Mutating a minibinder against a Nitrospirota ester cyclase

The target is an ester cyclase from Nitrospirota, and the chain used here may be one domain of the full protein.

Target sequence: MMEEGSMSTEENANIVREHYSAFNKRDFGYGATLVDPKVRWTNIPFATTYEGPEGYKAFLKMWTTAFSDARIEITNLIASGDWVTVEFTGKGTHQSGPLIGPKGSIPPTGKSIDLSFCEIFKLKNGKISLARLYFDAATMLRQLEKIP

The site brings together a helix, nearby strands and a proline-rich loop. A 77-residue minibinder meets it mainly with its second and third helices.

Starting binder sequence: SERRRELLRRIRRALRKAERLEETVEDPEDREQVEQLIRAFEALIAFVKTHDFEEDNLAEWVEFLAKMVEALIERNR

Modelled complex:
């Protein structure tokens, strides 16, 4: 029996890969076409949620404003049903703008990050409807030399 | 400079709109979004007043944040 989930699951995985490709290319307009109009994208360590295609673009731009040379590389992707989970590395130099976190902003430090991230996606009708980004903020702050 | 002043005007305009919406918004999730945007605009103002920056990069981020405010206003009309 052909399982419809396996076809939909592979397309879901490809949509998520396209999101990461769009980020690396800074093609936020194309990336915004991959999300549901009511998408909710949560930066878990910062406890912030971005809603809608403009929220999606604002979330991505937050990273590239602080780290204009930011690049990500997928290291693992697991897709099952309507869910996709990705592990990726993110690298960048904090030179180009503020990093705005839960306790205020950090002006450019000149330091680099090389972090492991985990991001969980739910897709609906071929669009990303929910995303949650996880990473170790303490490790990030140590790499930026803001904490011991 | 004129570029710094123009960016500050854009951020302050978006901030004022978010603050007005905060006064009337009832939905808890929308209220949280408005509060986050206010904090972001306040942090951006502080940064722009005191640091050099890549103007196009920061201006684009401000544009996206301002469009989030407009979408929230429309949804709460």
């Amino acid at each position: 029996m052909m399982e419809e989930g396996s076809m939909s699951t592979e397309e879901n995985a490809n949509i998520v890969r396209e999101h990461y490709s769009a980020f690396n290319k800074r093609d936020f307009g194309y990336g915004a076409t991959l999300v549901d109009p009511k998408v909710r994208w949560t930066n878990i360590p910062f406890a912030t949620t971005y809603e809608g295609p403009e929220g999606y673009k604002a979330f991505l731009k937050m990273w590239t404003t602080a780290f204009s040379d930011a690049r990500i590389e997928i290291t693992n992707l697991i897709a099952s049903g309507d869910w996709v989970t990705v592990e990726f590395t993110g690298k960048g130099t904090h030179q180009s703008g503020p990093l705005i976190g839960p306790k205020g902003s950090i002006p450019p430090t000149g330091k680099s990050i090389d972090l492991s991230f985990c991001e969980i996606f739910k897709l609906k009708n071929g669009k990303i409807s929910l995303a949650r980004l996880y990473f170790d903020a303490a490790t990030m702050l140590r790499q930026l030399e803001k904490i011991p | 400079s004129e570029r710094r002043r123009e960016l500050l005007r854009r951020i302050r305009r978006a901030l004022r709109k978010a603050e007005r919406l905060e006064e009337t918004v009832e939905d808890p999730e929308d209220r949280e979004q408005v509060e986050q945007l206010i904090r972001a605009f306040e942090a951006l103002i502080a940064f722009v007043k005191t640091h050099d920056f890549e103007e196009d990069n920061l201006a684009e981020w401000v544009e996206f944040l301002a469009k989030m405010v407009e979408a929230l206003i429309e949804r709460n009309r």

On the target, the helical part of the site runs from Glu54 to Thr65, the strands contribute Arg40 and Ala47 through Glu51, and the stretch from Ser96 to Pro108 mixes loop and strand. All the structures and binding outcomes here are computed predictions, with no experimental measurements behind them. Each mutant is built on the best design so far and compared with it, and every mutation is in the binder.

1. Leu44→Met changes a residue in the binder's second helix that rests against target Ile100. Scoring this mutation suggests far poorer binding to the target. The mutant has no reliable docked arrangement, so there are no new contacts to read. Both side chains are hydrophobic, which hints that leucine's branched shape matters here. Leu44 stays.

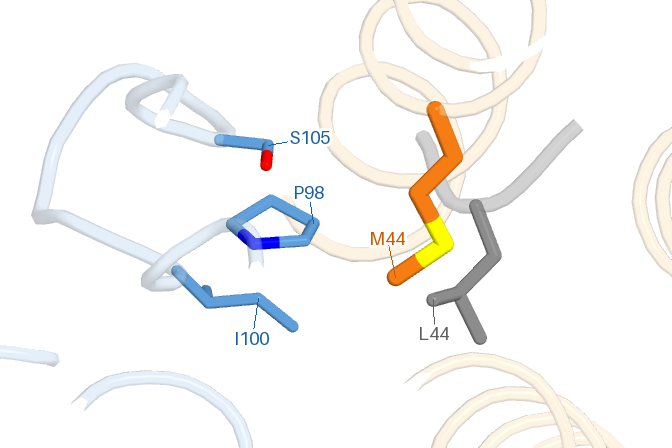
Leu44→Met, with the old side chain in gray, the new one in orange, and target Pro98, Ile100 and Ser105 in blue. Each close-up shows one of several predicted models, with close polar atoms joined by dashes; the text counts only contacts that most of the models share.

2. Trp61→Gln replaces a third-helix residue that touches target Ala58, Lys61, Met62, Thr65 and Ile100 and hydrogen-bonds to the Ala58 backbone. Carrying this mutation, the modelled complex appears much less stable than the best design so far. The binder can no longer be placed with confidence. A polar amide is probably a poor cover for this largely nonpolar patch, and the mutation is dropped.

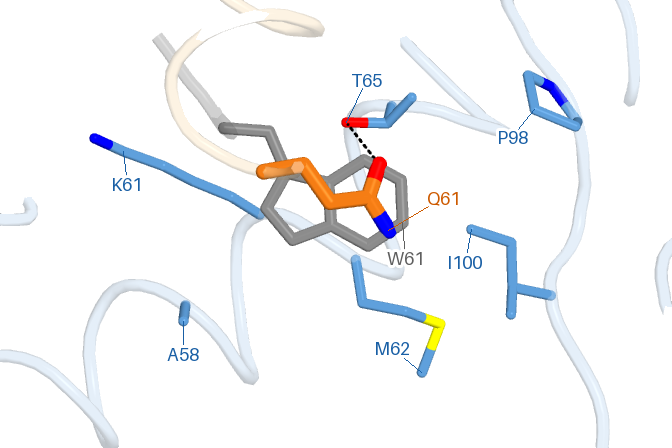
Trp61→Gln beside target Ala58, Lys61, Met62, Thr65 and Ile100.

3. Gln33→Leu + Lys67→Arg alters both contacting helices. Gln33, in the second, hydrogen-bonds to the backbone of target Thr49, while Lys67, in the third, lies against target Glu54. Honestly, this mutant looks like a large step backward in predicted binding. No dependable pose emerges. The lost hydrogen bond, arginine's bulkier tip or their combination could be responsible, and neither mutation is kept.

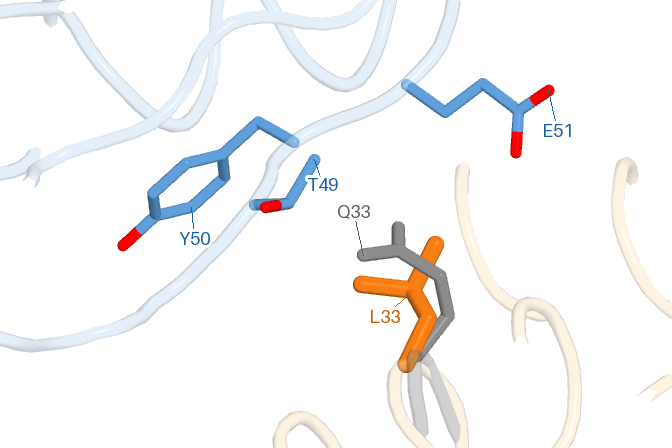
Gln33→Leu laid onto the earlier design's pose, near target Thr49, Tyr50 and Glu51.

4. Phe64→Trp enlarges a third-helix ring that sits on Lys57, Ala58 and Lys61 of the target helix. The predicted call: far worse. Tryptophan keeps those neighbours and also reaches target Glu54, so the contacts alone do not explain the loss. The larger ring may fit awkwardly between the helices; touching more of the target does not guarantee a better fit. The mutation is discarded.

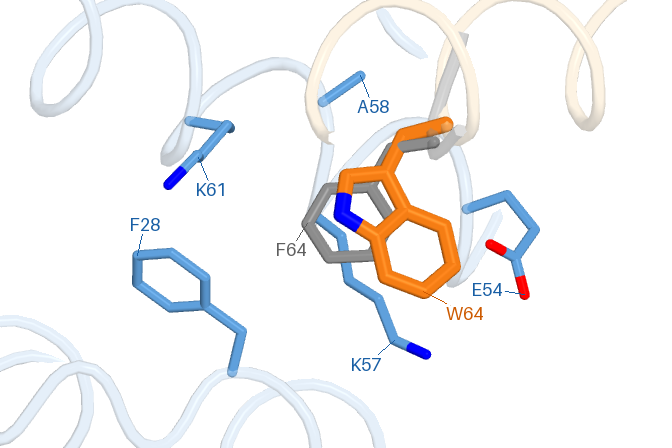
Phe64→Trp with target Phe28, Glu54, Lys57, Ala58 and Lys61.

5. Asp30→His + Arg75→His changes two residues near target Glu51. Asp30, in the second helix, puts a like charge beside it, whereas Arg75, in the third, forms a salt bridge with it. With this pair assessed, the binder is predicted to underperform the best design so far by a wide margin. Its placement becomes uncertain. Histidine is mostly uncharged at neutral pH, so losing the salt bridge may outweigh any relief of repulsion, though the two effects are not separated. Both original residues stay.

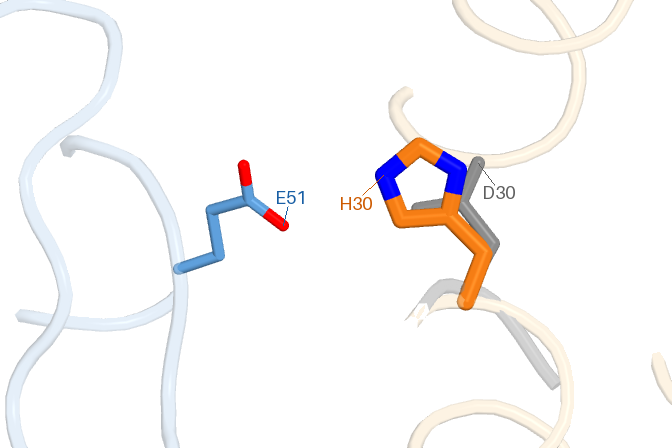
Asp30→His superimposed on the earlier design's pose, beside target Glu51.

6. Ala40→Met lengthens a second-helix side chain that only grazes target Ile100. Scoring this mutation suggests better binding to the target. Methionine reaches Thr48 and Tyr50 on the target strand, and its flexible, nonpolar chain probably fills space that alanine leaves empty. Met40 is carried forward into the best design so far.

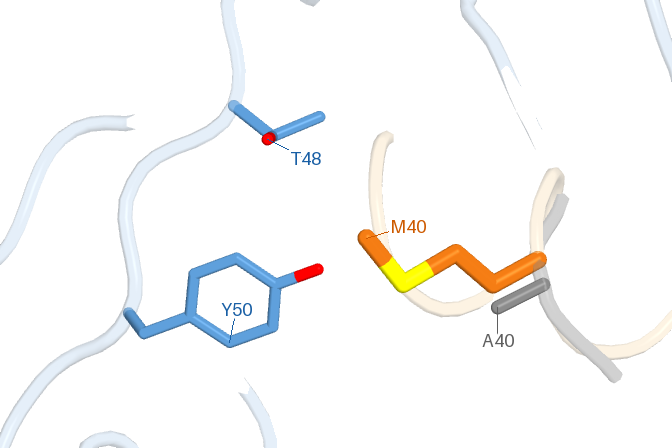
Ala40→Met with target Thr48 and Tyr50.

7. Leu58→Ala + Glu60→Asp shortens two third-helix residues. Leu58 touches target Pro98, and Glu60 lies along target Lys61 and forms a salt bridge with it. Carrying both mutations, the modelled complex appears less stable than the best design so far. Binder Ala58 makes no lasting contact, and Asp60 only brushes target Thr65. The binder also shifts: Gln36 leaves target Thr48 and Thr49 for Pro102, and Met40 loses target Tyr50. Lost reach at either position could explain the result, and both mutations are dropped.

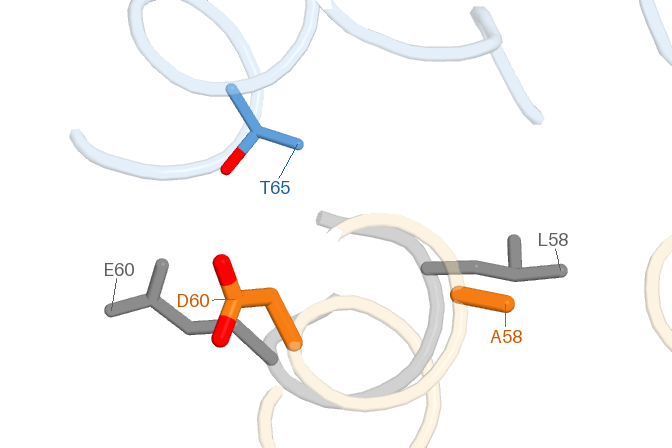
Leu58→Ala + Glu60→Asp near target Thr65, with the old binder laid onto the new pose.

8. Phe47→Tyr adds a hydroxyl to a second-helix ring nestled against target Pro98, Pro107 and Pro108. In the prediction, this mutant honestly looks like a wash. Tyrosine keeps the proline contacts and adds target Ser105. Aromatic rings stack well on prolines, so the shared ring probably does the work. Phe47 is retained.

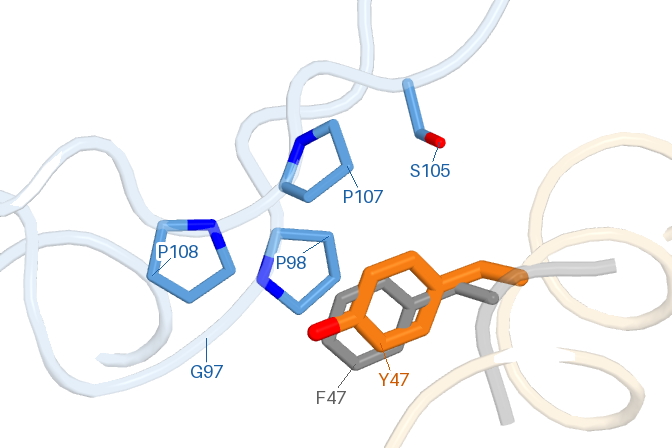
Phe47→Tyr among target Pro98, Ser105, Pro107 and Pro108.

9. Gln33→Leu, now alone, removes the amide that hydrogen-bonds to the backbone of target Thr49. The predicted call: no real difference. Leucine leans on target Thr49 and Glu51, and this packing, with small adjustments elsewhere, may offset the lost bond. That points suspicion at Lys67→Arg in mutant 3, although the binder has gained Met40 since then. Gln33 stays.

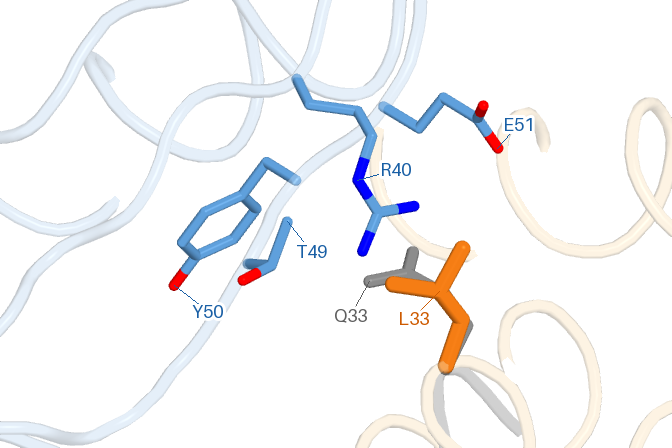
Gln33→Leu with target Arg40, Thr49, Tyr50 and Glu51.

10. Phe47→Met puts a flexible chain in place of the ring that meets target Pro98, Pro107 and Pro108. On assessment, the binder is expected to fall far short of the best design so far. No trustworthy bound arrangement is found. Since tyrosine is tolerated here, the prolines seem to need a flat aromatic face, which hydrophobicity alone does not supply. The mutation is rejected.

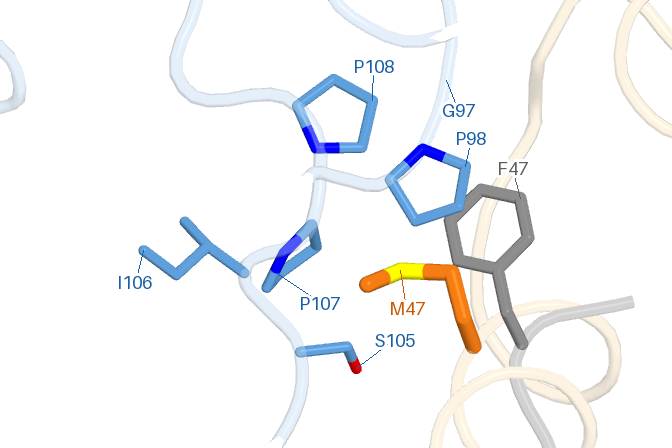
Phe47→Met near target Pro98, Ile106, Pro107 and Pro108.

11. Gln36→Thr + Glu54→Tyr changes the binder's second helix and the following loop. Gln36 touches target Thr48 and hydrogen-bonds to the Thr49 backbone, while the binder's own Glu54 touches target Ser96. Scoring the pair suggests poorer binding to the target. Thr36 still meets target Thr48 but loses the hydrogen bond, and Tyr54 contacts target Pro108 instead of Ser96. Threonine may be too short to reach the strand backbone, but the loop mutation could also contribute. Neither is kept.

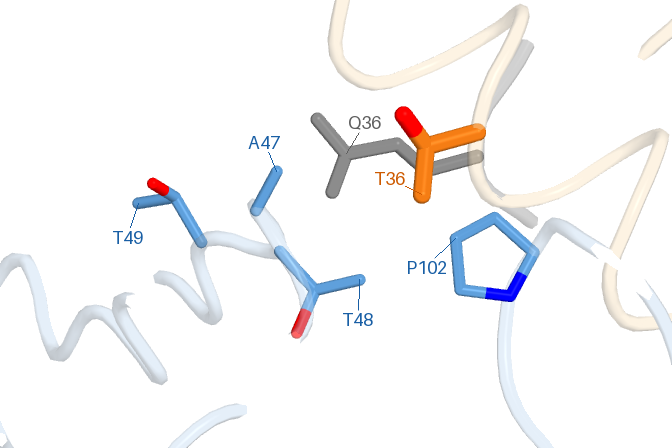
Gln36→Thr with target Ala47, Thr48, Thr49 and Pro102.

12. Ala43→Asn places a polar group at a second-helix position that touches target Ile100. Carrying it, the modelled complex appears about as stable as the best design so far. Asparagine hydrogen-bonds to the backbone of target Gly101 and rests on Gly104, apparently an even trade for a small hydrophobic contact. Ala43 remains.

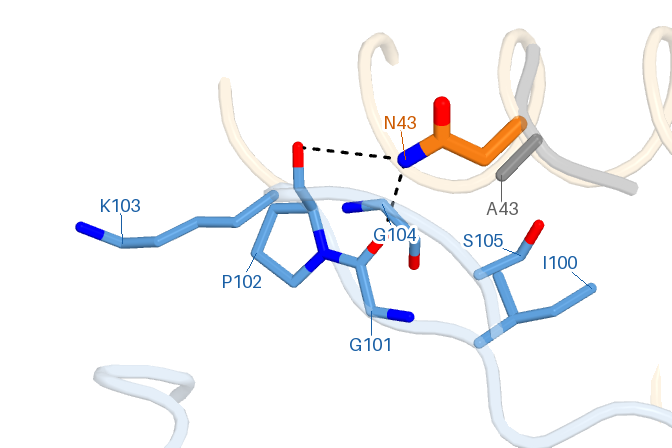
Ala43→Asn beside the target segment from Ile100 to Ser105.

13. Phe64→Ile + Ala71→Ile modifies the third helix. Phe64 lies on target Lys57, Ala58 and Lys61, while Ala71 has no consistent partner. Honestly, this mutant looks like an improvement in predicted binding. Ile64 keeps the same neighbours with less bulk, Ile71 reaches target Glu54, and binder Met68 loses touch with target Tyr50. The helices may now fit together more comfortably, but this mutant cannot tell us which mutation helps. Both are carried forward with Met40.

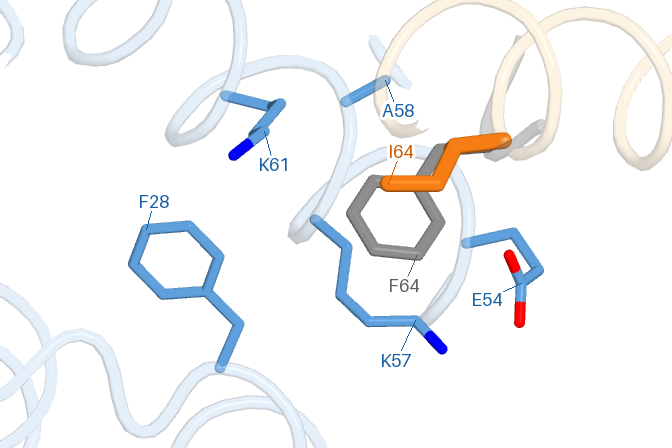
Phe64→Ile with target Phe28, Glu54, Lys57, Ala58 and Lys61.

14. Trp61→Leu swaps out the ring that spans target Ala58, Lys61, Met62, Thr65 and Ile100 and hydrogen-bonds to the Ala58 backbone. The predicted call: better. Leucine retains only target Lys61, Met62 and Thr65, but binder Met40 and Leu65 now also reach target Met62. A smaller side chain probably lets its neighbours close around that methionine while, unlike glutamine, keeping the patch nonpolar. Leu61 joins the best design so far.

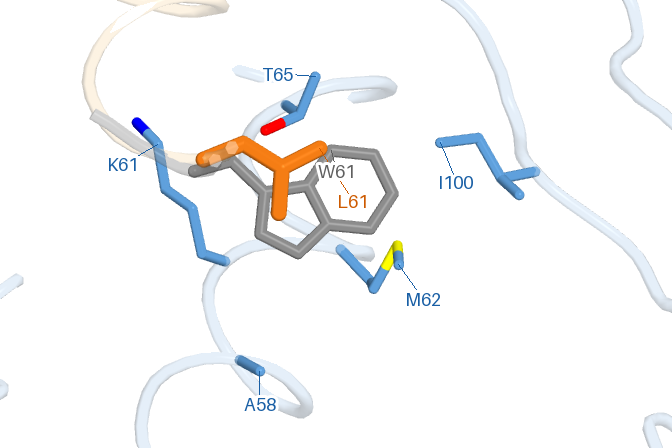
Trp61→Leu beside target Ala58, Lys61, Met62, Thr65 and Ile100.

15. Lys67→Leu + Met68→Phe changes adjacent third-helix residues. Lys67 at this stage both touches target Glu54 and forms a salt bridge with it, and Met68 lies over target Glu54 and Gly55. With the pair assessed, the binder is predicted to do much worse than the best design so far. Leu67 keeps the contact without the charge pairing, and Phe68 meets target Tyr50, Glu51 and Gly55. Binder Leu65 also loses target Met62. The missing charge, crowding by a rigid ring or both may be at fault, and the pair is discarded.

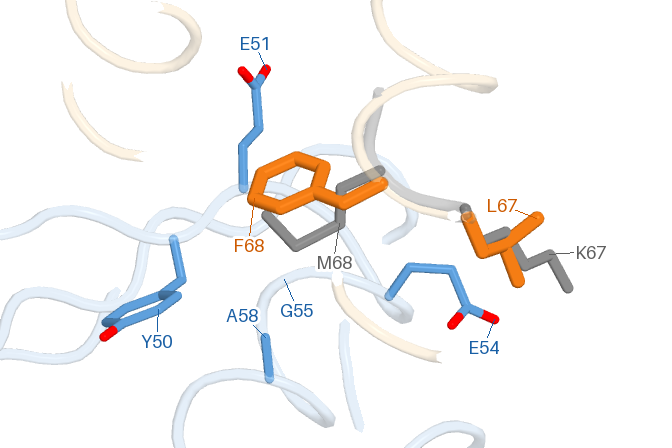
Lys67→Leu + Met68→Phe with target Tyr50, Glu51, Glu54, Gly55 and Ala58.

16. Met40→Tyr + Asn57→Trp introduces two aromatic residues. Met40 touches target Tyr50 and Met62, while Asn57, in the third helix, hydrogen-bonds to target Lys61 and the backbones of Thr65 and Ser96. Scoring the pair suggests far poorer binding to the target. Tyr40 keeps its neighbours, hydrogen-bonds to target Tyr50 and reaches Ile100, but Trp57 merely rests on target Thr64. Binder Phe47 and Leu58 lose target Pro107 and Pro98, respectively. Losing the asparagine's hydrogen bonds is a plausible cause, though tyrosine's bulk may contribute. Neither mutation is kept.

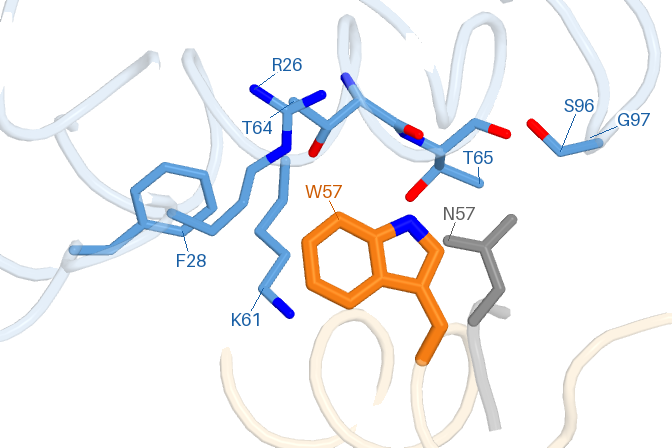
Asn57→Trp near target Lys61, Thr64, Thr65 and Ser96.

17. Leu61→Val trims the side chain that contacts target Lys61, Met62 and Thr65. Carrying this mutation, the modelled complex appears less stable than the best design so far. Valine reaches only target Lys61, and binder Ile64 loses target Lys57. Valine is probably too short to cover the patch, and it also favors helices less than leucine does. Leu61 stays.

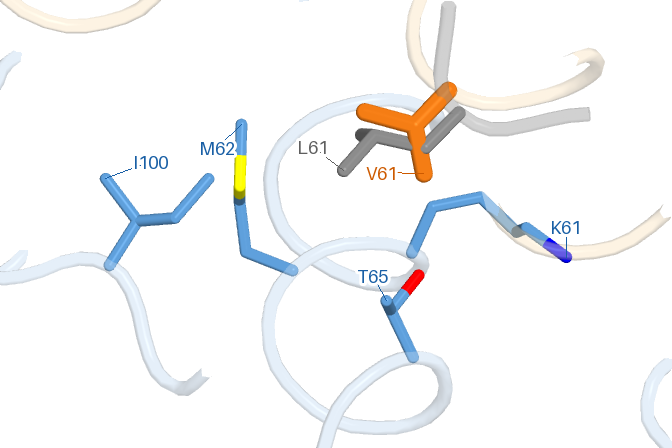
Leu61→Val with target Lys61, Met62, Thr65 and Ile100.

18. Ile71→Asn makes polar a residue that leans on target Glu54. Honestly, the mutant looks like a wash in the prediction. Asparagine scarcely reaches that glutamate, so the contact seems dispensable. This hints that Phe64→Ile matters more in mutant 13, although it is never tested alone. Ile71 is retained.

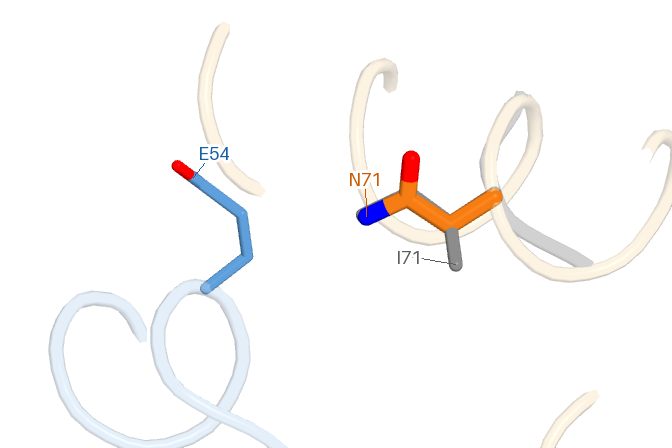
Ile71→Asn beside target Glu54.

The best design overall is mutant 14, which carries Ala40→Met + Trp61→Leu + Phe64→Ile + Ala71→Ile. It is predicted to bind far better than the starting binder, and its interface is modelled with confidence.

Final binder sequence: SERRRELLRRIRRALRKAERLEETVEDPEDREQVEQLIRMFEALIAFVKTHDFEEDNLAELVEILAKMVEILIERNR

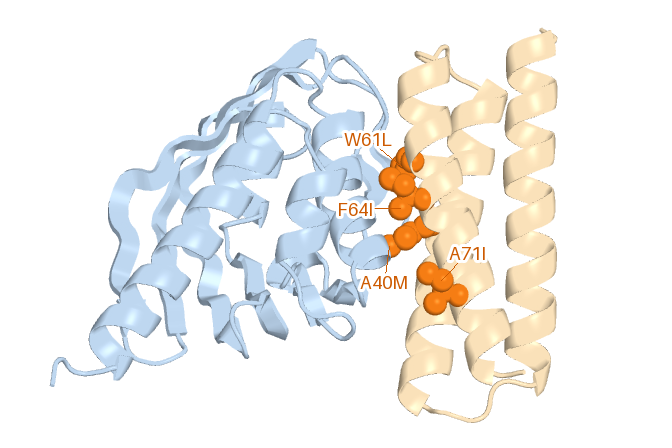
The whole final complex, with the target in pale blue, the binder in pale orange, and side chains that differ from the start as orange spheres.

For this target, the predictions favor a nonpolar centre built from medium-sized side chains. Binder Met40 spans target Tyr50 and Met62, binder Leu61 and Leu65 also meet that methionine, and binder Ile64 lies along the target helix. Beside this centre, they favor leucine at binder position 44 against target Ile100, and an aromatic ring, phenylalanine or tyrosine, at position 47 against the target's prolines.

Around the edge, the predictions favor keeping the hydrogen bonds of binder Gln36 and Asn57, the contact of binder Leu58 with target Pro98, and the salt bridges from binder Glu60, Lys67 and Arg75 to target Lys61, Glu54 and Glu51, respectively. That evidence is less certain because it comes from paired mutations. Binder positions 33, 43 and 71 each tolerate a change in polarity. The changes to avoid, on these predictions, are glutamine or valine at binder position 61, tryptophan at 64, and methionine at 44 or 47.